The target is Sequestosome-1, also called p62, an adaptor that delivers ubiquitin-tagged cargo for autophagy. The site in question combines an acid-rich helix, a loop full of prolines and glutamates, and the stretch near the amino terminus. The binder is an antibody Fv, made of heavy-chain and light-chain variable domains.

Target sequence: GPHMSLTVKAYLLGKEDAAREIRRFSFCCSPEPEAEAEAAAGPGPCERLLSRVAALFPALRPGGFQAHYRAERGDLVAFSSDEELTMAMSYVKDDIFRIYIKEK

Starting design: VH: QITLKESGPTLVKPTQTLTLTCTFSGFSMSTPGMMISWIRQPPGKALEWLASIFRSDLKANNPSLKSRLTVTKDTSKNQVVLTMTNMDPVDTATYYCARSNGRRVPFVPFPIWGQGTLVTVSS VL: DIQMTQSPSSLSTSVGDRVTITCRASQDIFWVLAWYQQKPGKAPKLLIYATSYLRSGVASRFSGSGSGTDFTFTISSLQPEDVATYFCQQGLRFPLTFGQGTKLEIK

Residues are numbered sequentially along each chain, not by an antibody convention. Every structure and outcome here is computed, so treat each as a plausible estimate and not a measurement.

In the starting model, heavy-chain F54, L58 and A60 lie along the target helix around E83 and M87. Light-chain R93 and F94 meet target S90, while light-chain F30, W31, Y49 and Y53 cover the amino-terminal stretch and the loop around target P31.

What happens if we begin with light-chain Y49R, replacing a framework tyrosine with arginine?

Prediction: The variant ranks about the same as the start. Both side chains rest against target P33 and E34, and a hydrogen bond shifts from the backbone of target E34 to that of E32. A positive charge might seem suited to this acidic loop, but it forms no salt bridge. The change is dropped.

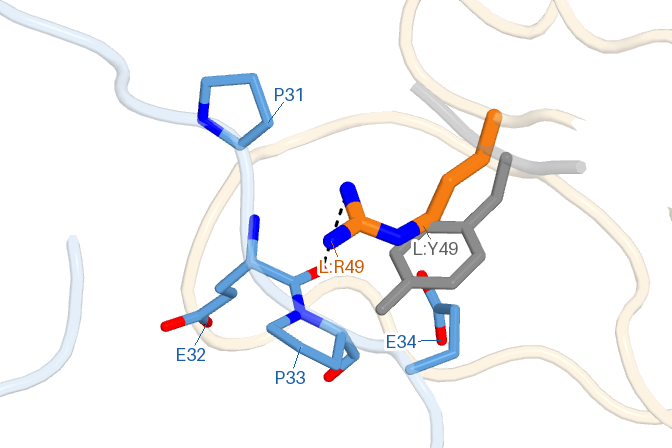
Light-chain Y49R beside target P31 to E34, with the old side chain gray, the new one orange and target residues blue. Dashes in these pictures mark polar contacts in a single prediction; the description keeps to bonds found in a majority of the models.

What about pairing heavy-chain R103L in CDR-H3 with light-chain F94E in CDR-L3?

Prediction: The pair is predicted to impair binding severely, and the start stays. Heavy-chain R103 only grazes the target, whereas light-chain F94 lies against target M87 and hydrogen-bonds through its backbone to S90. The variant cannot be placed reliably on the target. Glutamate may be unwelcome beside an acidic helix, but this round cannot divide the blame.

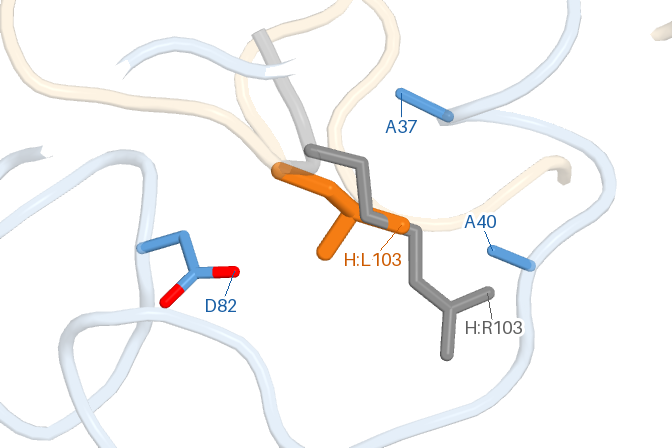
Heavy-chain R103L with target A37, A40 and D82.

Does it matter if heavy-chain K59L removes a charge from CDR-H2?

Prediction: The ranking hardly moves, so lysine stays. Either residue merely brushes target M87, which suggests that leucine has little surface to bury here.

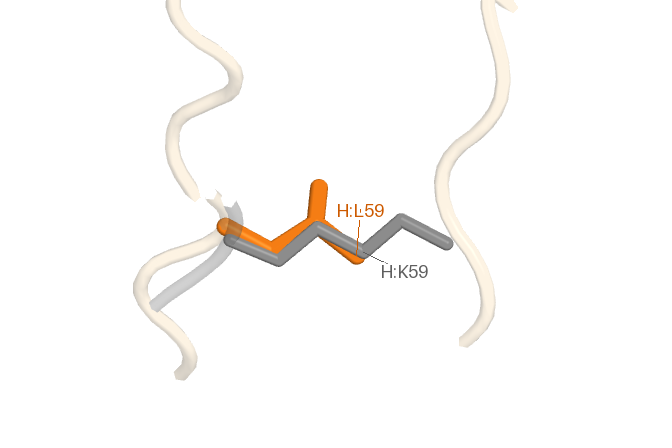
Heavy-chain K59L, with no target residue near enough to draw.

Suppose we combine heavy-chain R55Y in CDR-H2 with light-chain Y53H in CDR-L2?

Prediction: Modelled binding is essentially unchanged, and neither change is kept. The new tyrosine leans on target E83 and hydrogen-bonds to it, where arginine scarcely reaches it. The smaller histidine retains target P2 and P31 but loses G1. A gain and a loss may cancel, or both may be unimportant.

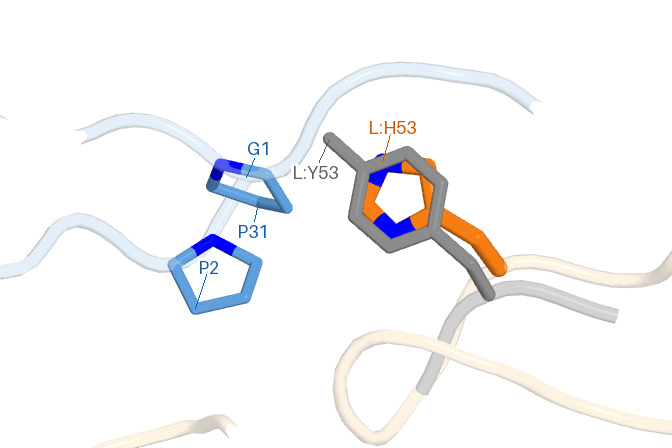
Light-chain Y53H with target G1, P2 and P31.

How does the design fare with light-chain Y49H in the framework plus light-chain R55K in CDR-L2?

Prediction: It ranks level with the start, which we retain. Histidine gives up the tyrosine's contacts with target P33 and E34, including the hydrogen bond. Lysine just reaches target E34, where arginine has no stable contact. The tyrosine's hold on this loop seems dispensable.

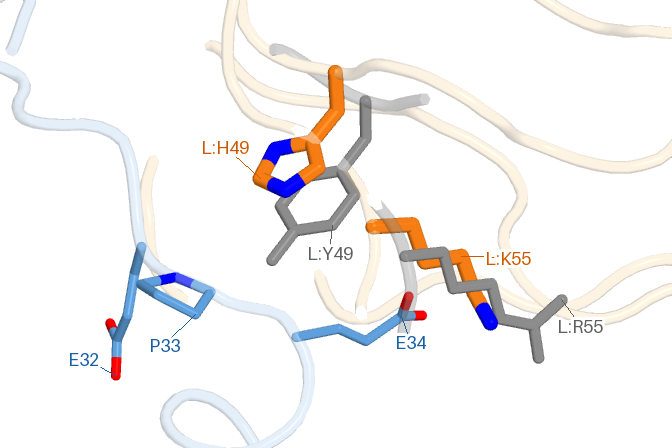
Light-chain Y49H and R55K with target E32, P33 and E34.

What follows from heavy-chain F54D, an aspartate for a ring in CDR-H2?

Prediction: It ranks far worse and is rejected. Phenylalanine sits against target E83, and with aspartate the model finds no dependable arrangement of the complex. The likely cost is twofold: a broad packing surface disappears, and a negative charge arrives near target E83 and E84.

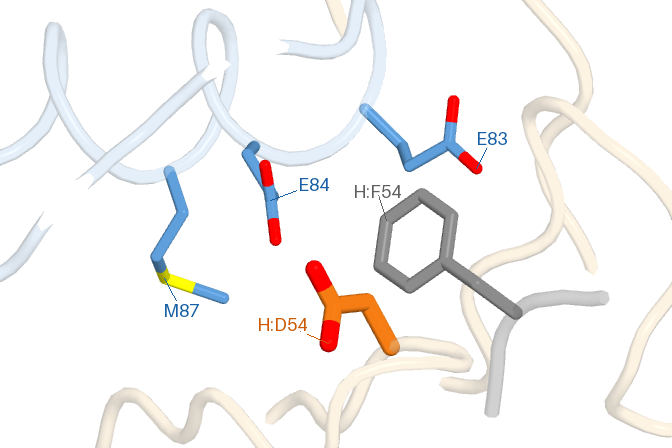
Heavy-chain F54D with target E83, E84 and M87.

And if light-chain L92R puts a long, charged side chain into CDR-L3?

Prediction: It performs about equally in silico. Leucine only skims target S90, while arginine hydrogen-bonds to the backbone of target M89 and V92. Meanwhile heavy-chain A60 loses target M87. New hydrogen bonds need not bring a net gain, perhaps because they replace bonds to water. We keep leucine.

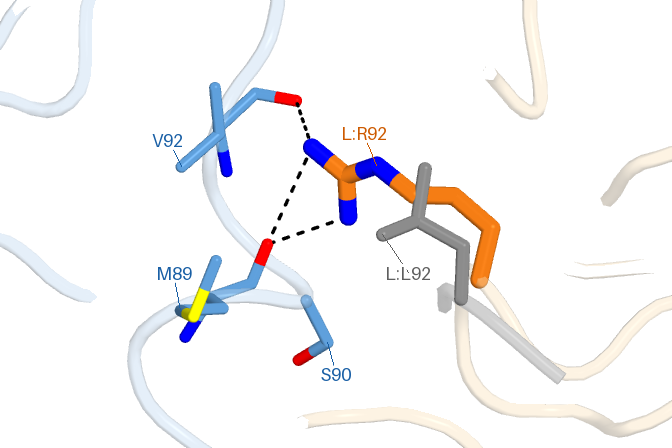
Light-chain L92R with target M89, S90 and V92.

Next door, what does light-chain R93N do?

Prediction: There is no clear shift in rank, and the start remains the best design so far. Arginine touches target S90 and V92 and hydrogen-bonds to the backbone of each. The shorter asparagine does so only with S90, so the longer reach appears to be optional.

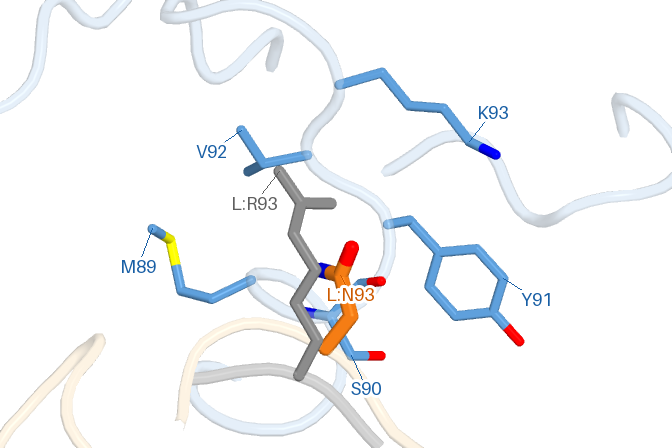
Light-chain R93N with the target stretch from M89 to K93.

What if heavy-chain G102V gives a CDR-H3 glycine a branched side chain?

Prediction: This is predicted to boost binding greatly. Glycine hardly meets target D82, but valine settles against E83 and T86 on the target helix. Other contacts appear too: the backbone of heavy-chain S56 hydrogen-bonds to target E83, heavy-chain R103 bonds to the backbone of target G42, and heavy-chain P106 meets target L85.

Even charged and polar residues offer carbon atoms to pack against. Valine plausibly fills a gap over them, and may also steady a loop that glycine leaves flexible. This variant becomes the best design so far.

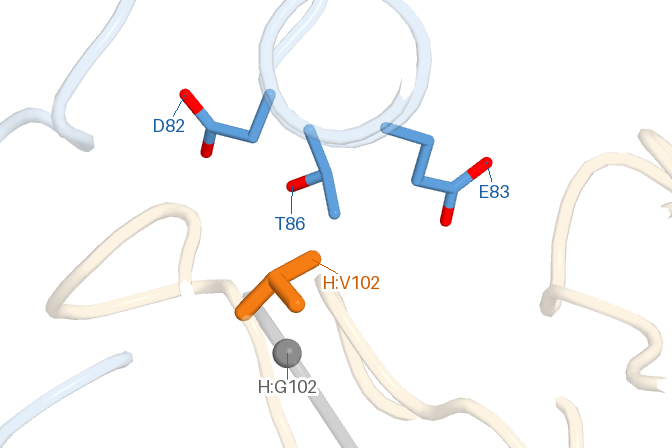
Heavy-chain G102V with target D82, E83 and T86.

With that valine in place, how does the neighbouring heavy-chain R103M compare?

Prediction: It underperforms in silico, so arginine stays. In the best design so far, arginine forms a salt bridge with target D82 and a hydrogen bond to the backbone of G42. Methionine can supply neither, and lies against target A40 and G44 instead. That nonpolar contact apparently fails to compensate.

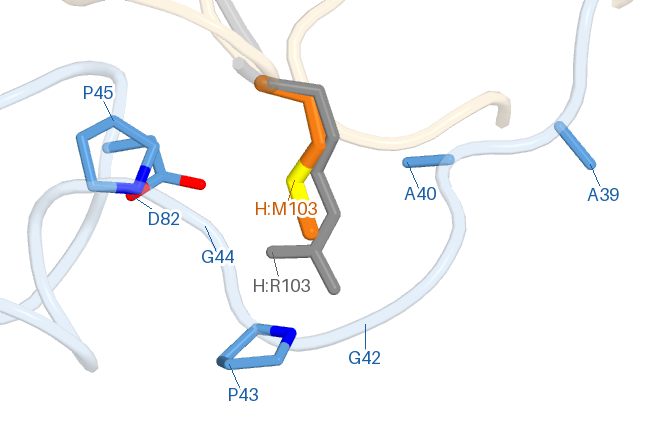
Heavy-chain R103M with target residues including A40, G42, G44 and D82.

Over in CDR-H1, what is the effect of heavy-chain F27V?

Prediction: Expected binding stays much the same. Neither residue holds a lasting contact with the target, and although light-chain W31 loses target C29, the ranking does not register it. The change is not carried forward.

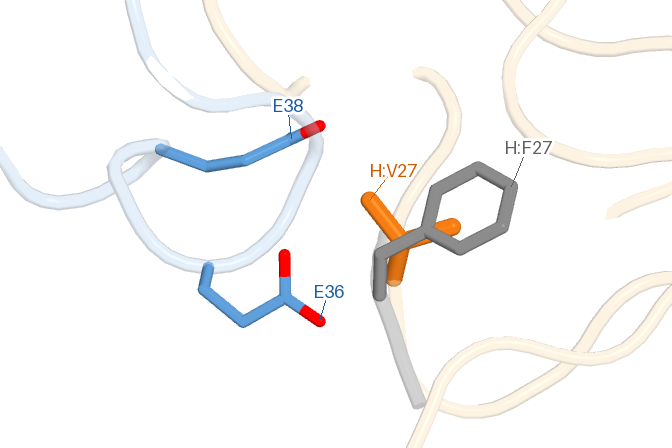
Heavy-chain F27V with target E36 and E38.

What would you expect from light-chain F94R, a positive charge in CDR-L3?

Prediction: It is predicted to diminish binding. Phenylalanine covers target T86 and M87, with a backbone hydrogen bond to S90. Arginine instead makes a salt bridge with target E72 and touches S90 and Y91. Heavy-chain S56 and L58 also let go of target E83, though heavy-chain G33 gains a backbone bond to it. The ring's fit on the helix seems worth more than the new charge pair, and we keep it.

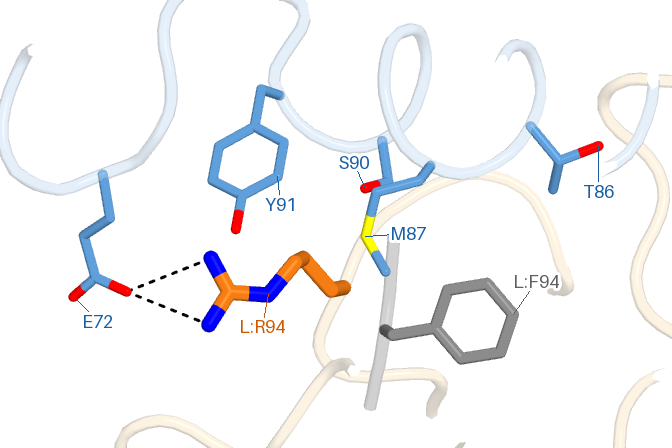
Light-chain F94R with target E72, T86, M87, S90 and Y91.

Back in the framework, how does the smaller side chain of light-chain Y49T fare?

Prediction: It ranks alongside the best design so far and is not adopted. Tyrosine now spans target P31 to P33, whereas threonine only grazes P33. Target E34 also loses its contact with heavy-chain P111 and its salt bridge with light-chain R55. Again, this edge of the interface looks tolerant.

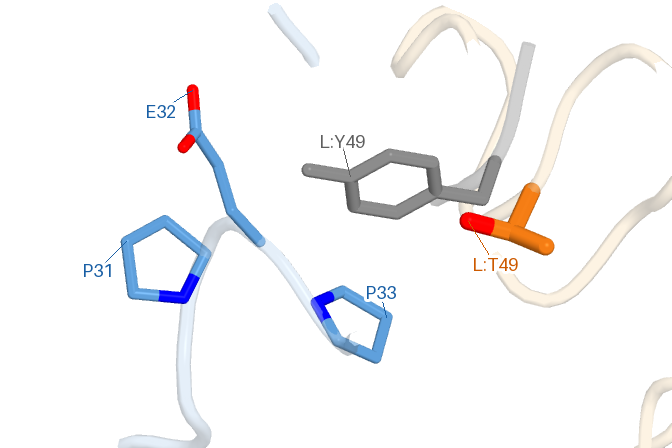
Light-chain Y49T with target P31, E32 and P33.

What does an aromatic ring do in CDR-H3, as heavy-chain R103F?

Prediction: The variant ranks far worse and is discarded. Like methionine, phenylalanine trades the bonds to target D82 and G42 for contact with A40 and G44. In addition, heavy-chain P106 loses target M89 and light-chain W31 loses target C29. The rigid ring may be harder to accommodate than methionine, which could explain the larger penalty.

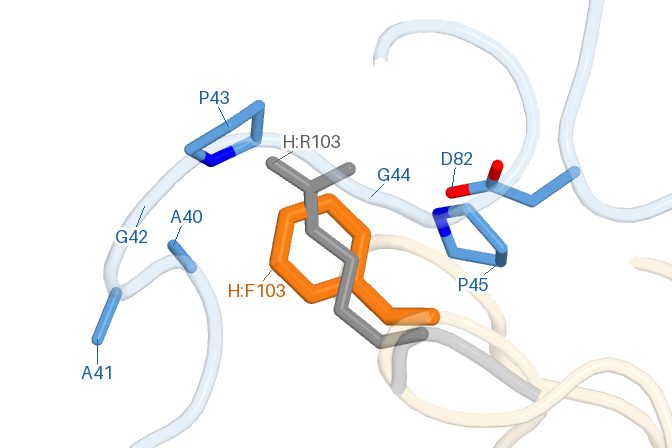
Heavy-chain R103F with target A40 to P45 and D82.

Further along that loop, what comes of heavy-chain V105S?

Prediction: It outperforms the best design so far in silico and is carried forward. Valine brushes target S30 and P45, and serine is just as marginal against P31 and P45, so direct contacts do not explain the gain. Nearby, heavy-chain V102 adds contact with target D82, and heavy-chain P106 exchanges packing against target T86 for a backbone hydrogen bond to it. A small polar residue may let the loop sit more comfortably.

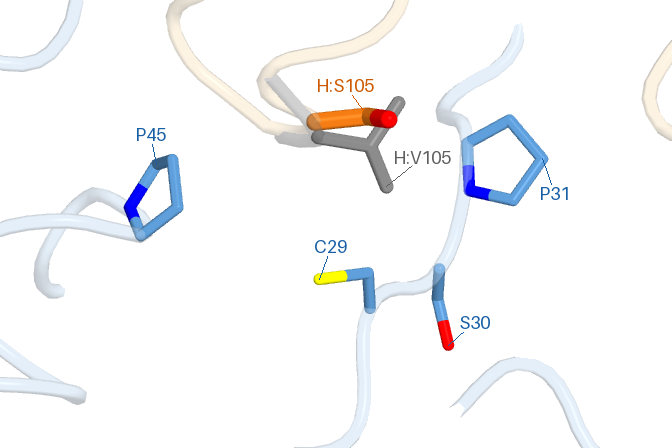
Heavy-chain V105S with target C29, S30, P31 and P45.

How does CDR-L3 respond to the short, nonpolar side chain of light-chain R93V?

Prediction: The rank is about the same, and the change is left behind. Valine still touches target S90 but lacks arginine's hydrogen bonds to the backbone of S90 and V92. Contacts with target C29, P31 and E32 also slip elsewhere. As with asparagine, giving up this arginine appears to cost little.

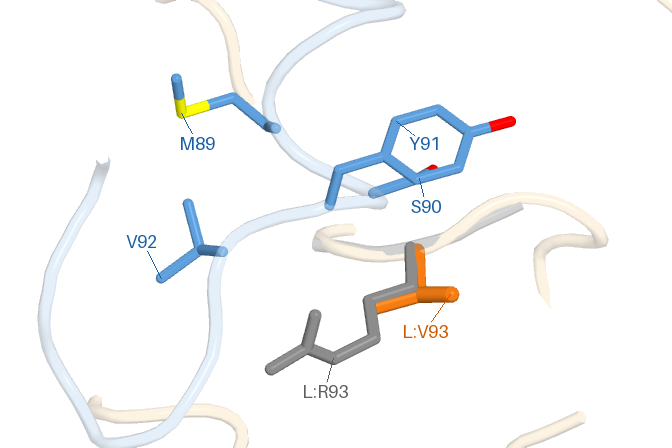
Light-chain R93V with target M89, S90, Y91 and V92.

What happens when light-chain L92F and R93K alter adjacent CDR-L3 positions together?

Prediction: The pair is predicted to improve binding, and both are kept. Leucine only skirts target M89 and S90, while phenylalanine rests on target V92. Lysine touches target S90 and V92, keeping the hydrogen bond to the V92 backbone but not that to S90. Light-chain D28 and W31 gain contact with target D95 and S5, respectively, as heavy-chain P106 loses target M89 and light-chain F30 loses target V92. A closer nonpolar fit around V92 is a plausible reason, but neither change is tested alone.

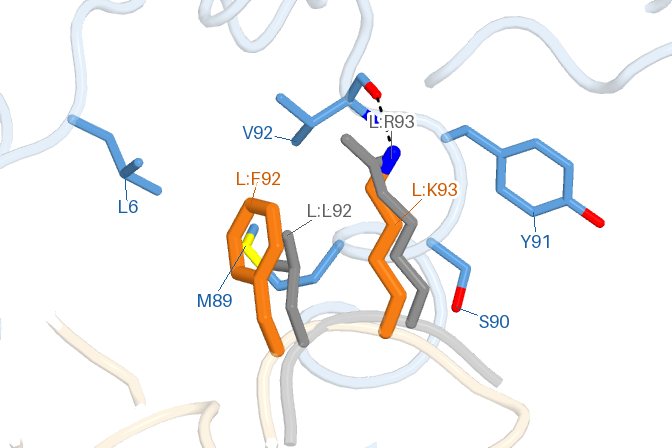
Light-chain L92F and R93K with target L6 and M89 to V92.

The best design overall therefore carries heavy-chain G102V and V105S with light-chain L92F and R93K. It ranks far better than the start, and its interface is predicted with confidence.

Final design: VH: QITLKESGPTLVKPTQTLTLTCTFSGFSMSTPGMMISWIRQPPGKALEWLASIFRSDLKANNPSLKSRLTVTKDTSKNQVVLTMTNMDPVDTATYYCARSNVRRSPFVPFPIWGQGTLVTVSS VL: DIQMTQSPSSLSTSVGDRVTITCRASQDIFWVLAWYQQKPGKAPKLLIYATSYLRSGVASRFSGSGSGTDFTFTISSLQPEDVATYFCQQGFKFPLTFGQGTKLEIK

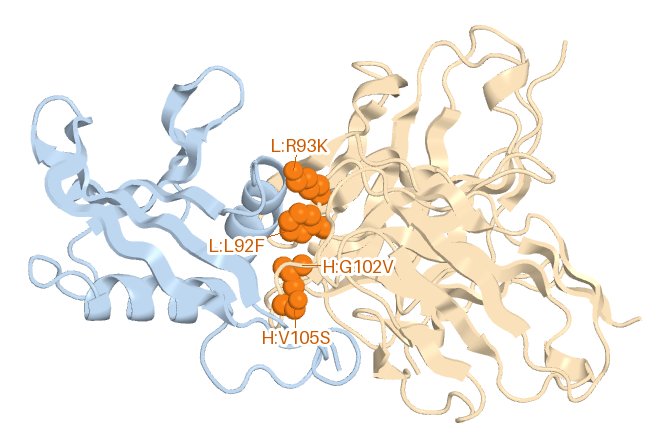
The whole final complex, with the target pale blue, the binder pale orange and side chains that differ from the start as orange spheres.

So what does this target want from a binder? The predictions favor nonpolar cover for its helix from D82 to S90: rings at heavy-chain 54 and light-chain 94, and a compact valine at heavy-chain 102. Beside these, they favor arginine at heavy-chain 103, linking target D82 and the G42 backbone, and a small polar serine at heavy-chain 105, which in the final model hydrogen-bonds to the backbone of target S30. Around target V92, they favor phenylalanine and lysine together at light-chain 92 and 93.

They argue against replacing either helix-facing ring with a charged residue, even one that finds a salt bridge, and against making heavy-chain 103 hydrophobic. Light-chain 49 and 93 accept varied side chains, and the changes tried at heavy-chain 27 and 59 matter little. Although the site is acidic, added positive charge alone brings no predicted gain; the models favor a close fit on the helix, with charge placed where it supports that fit.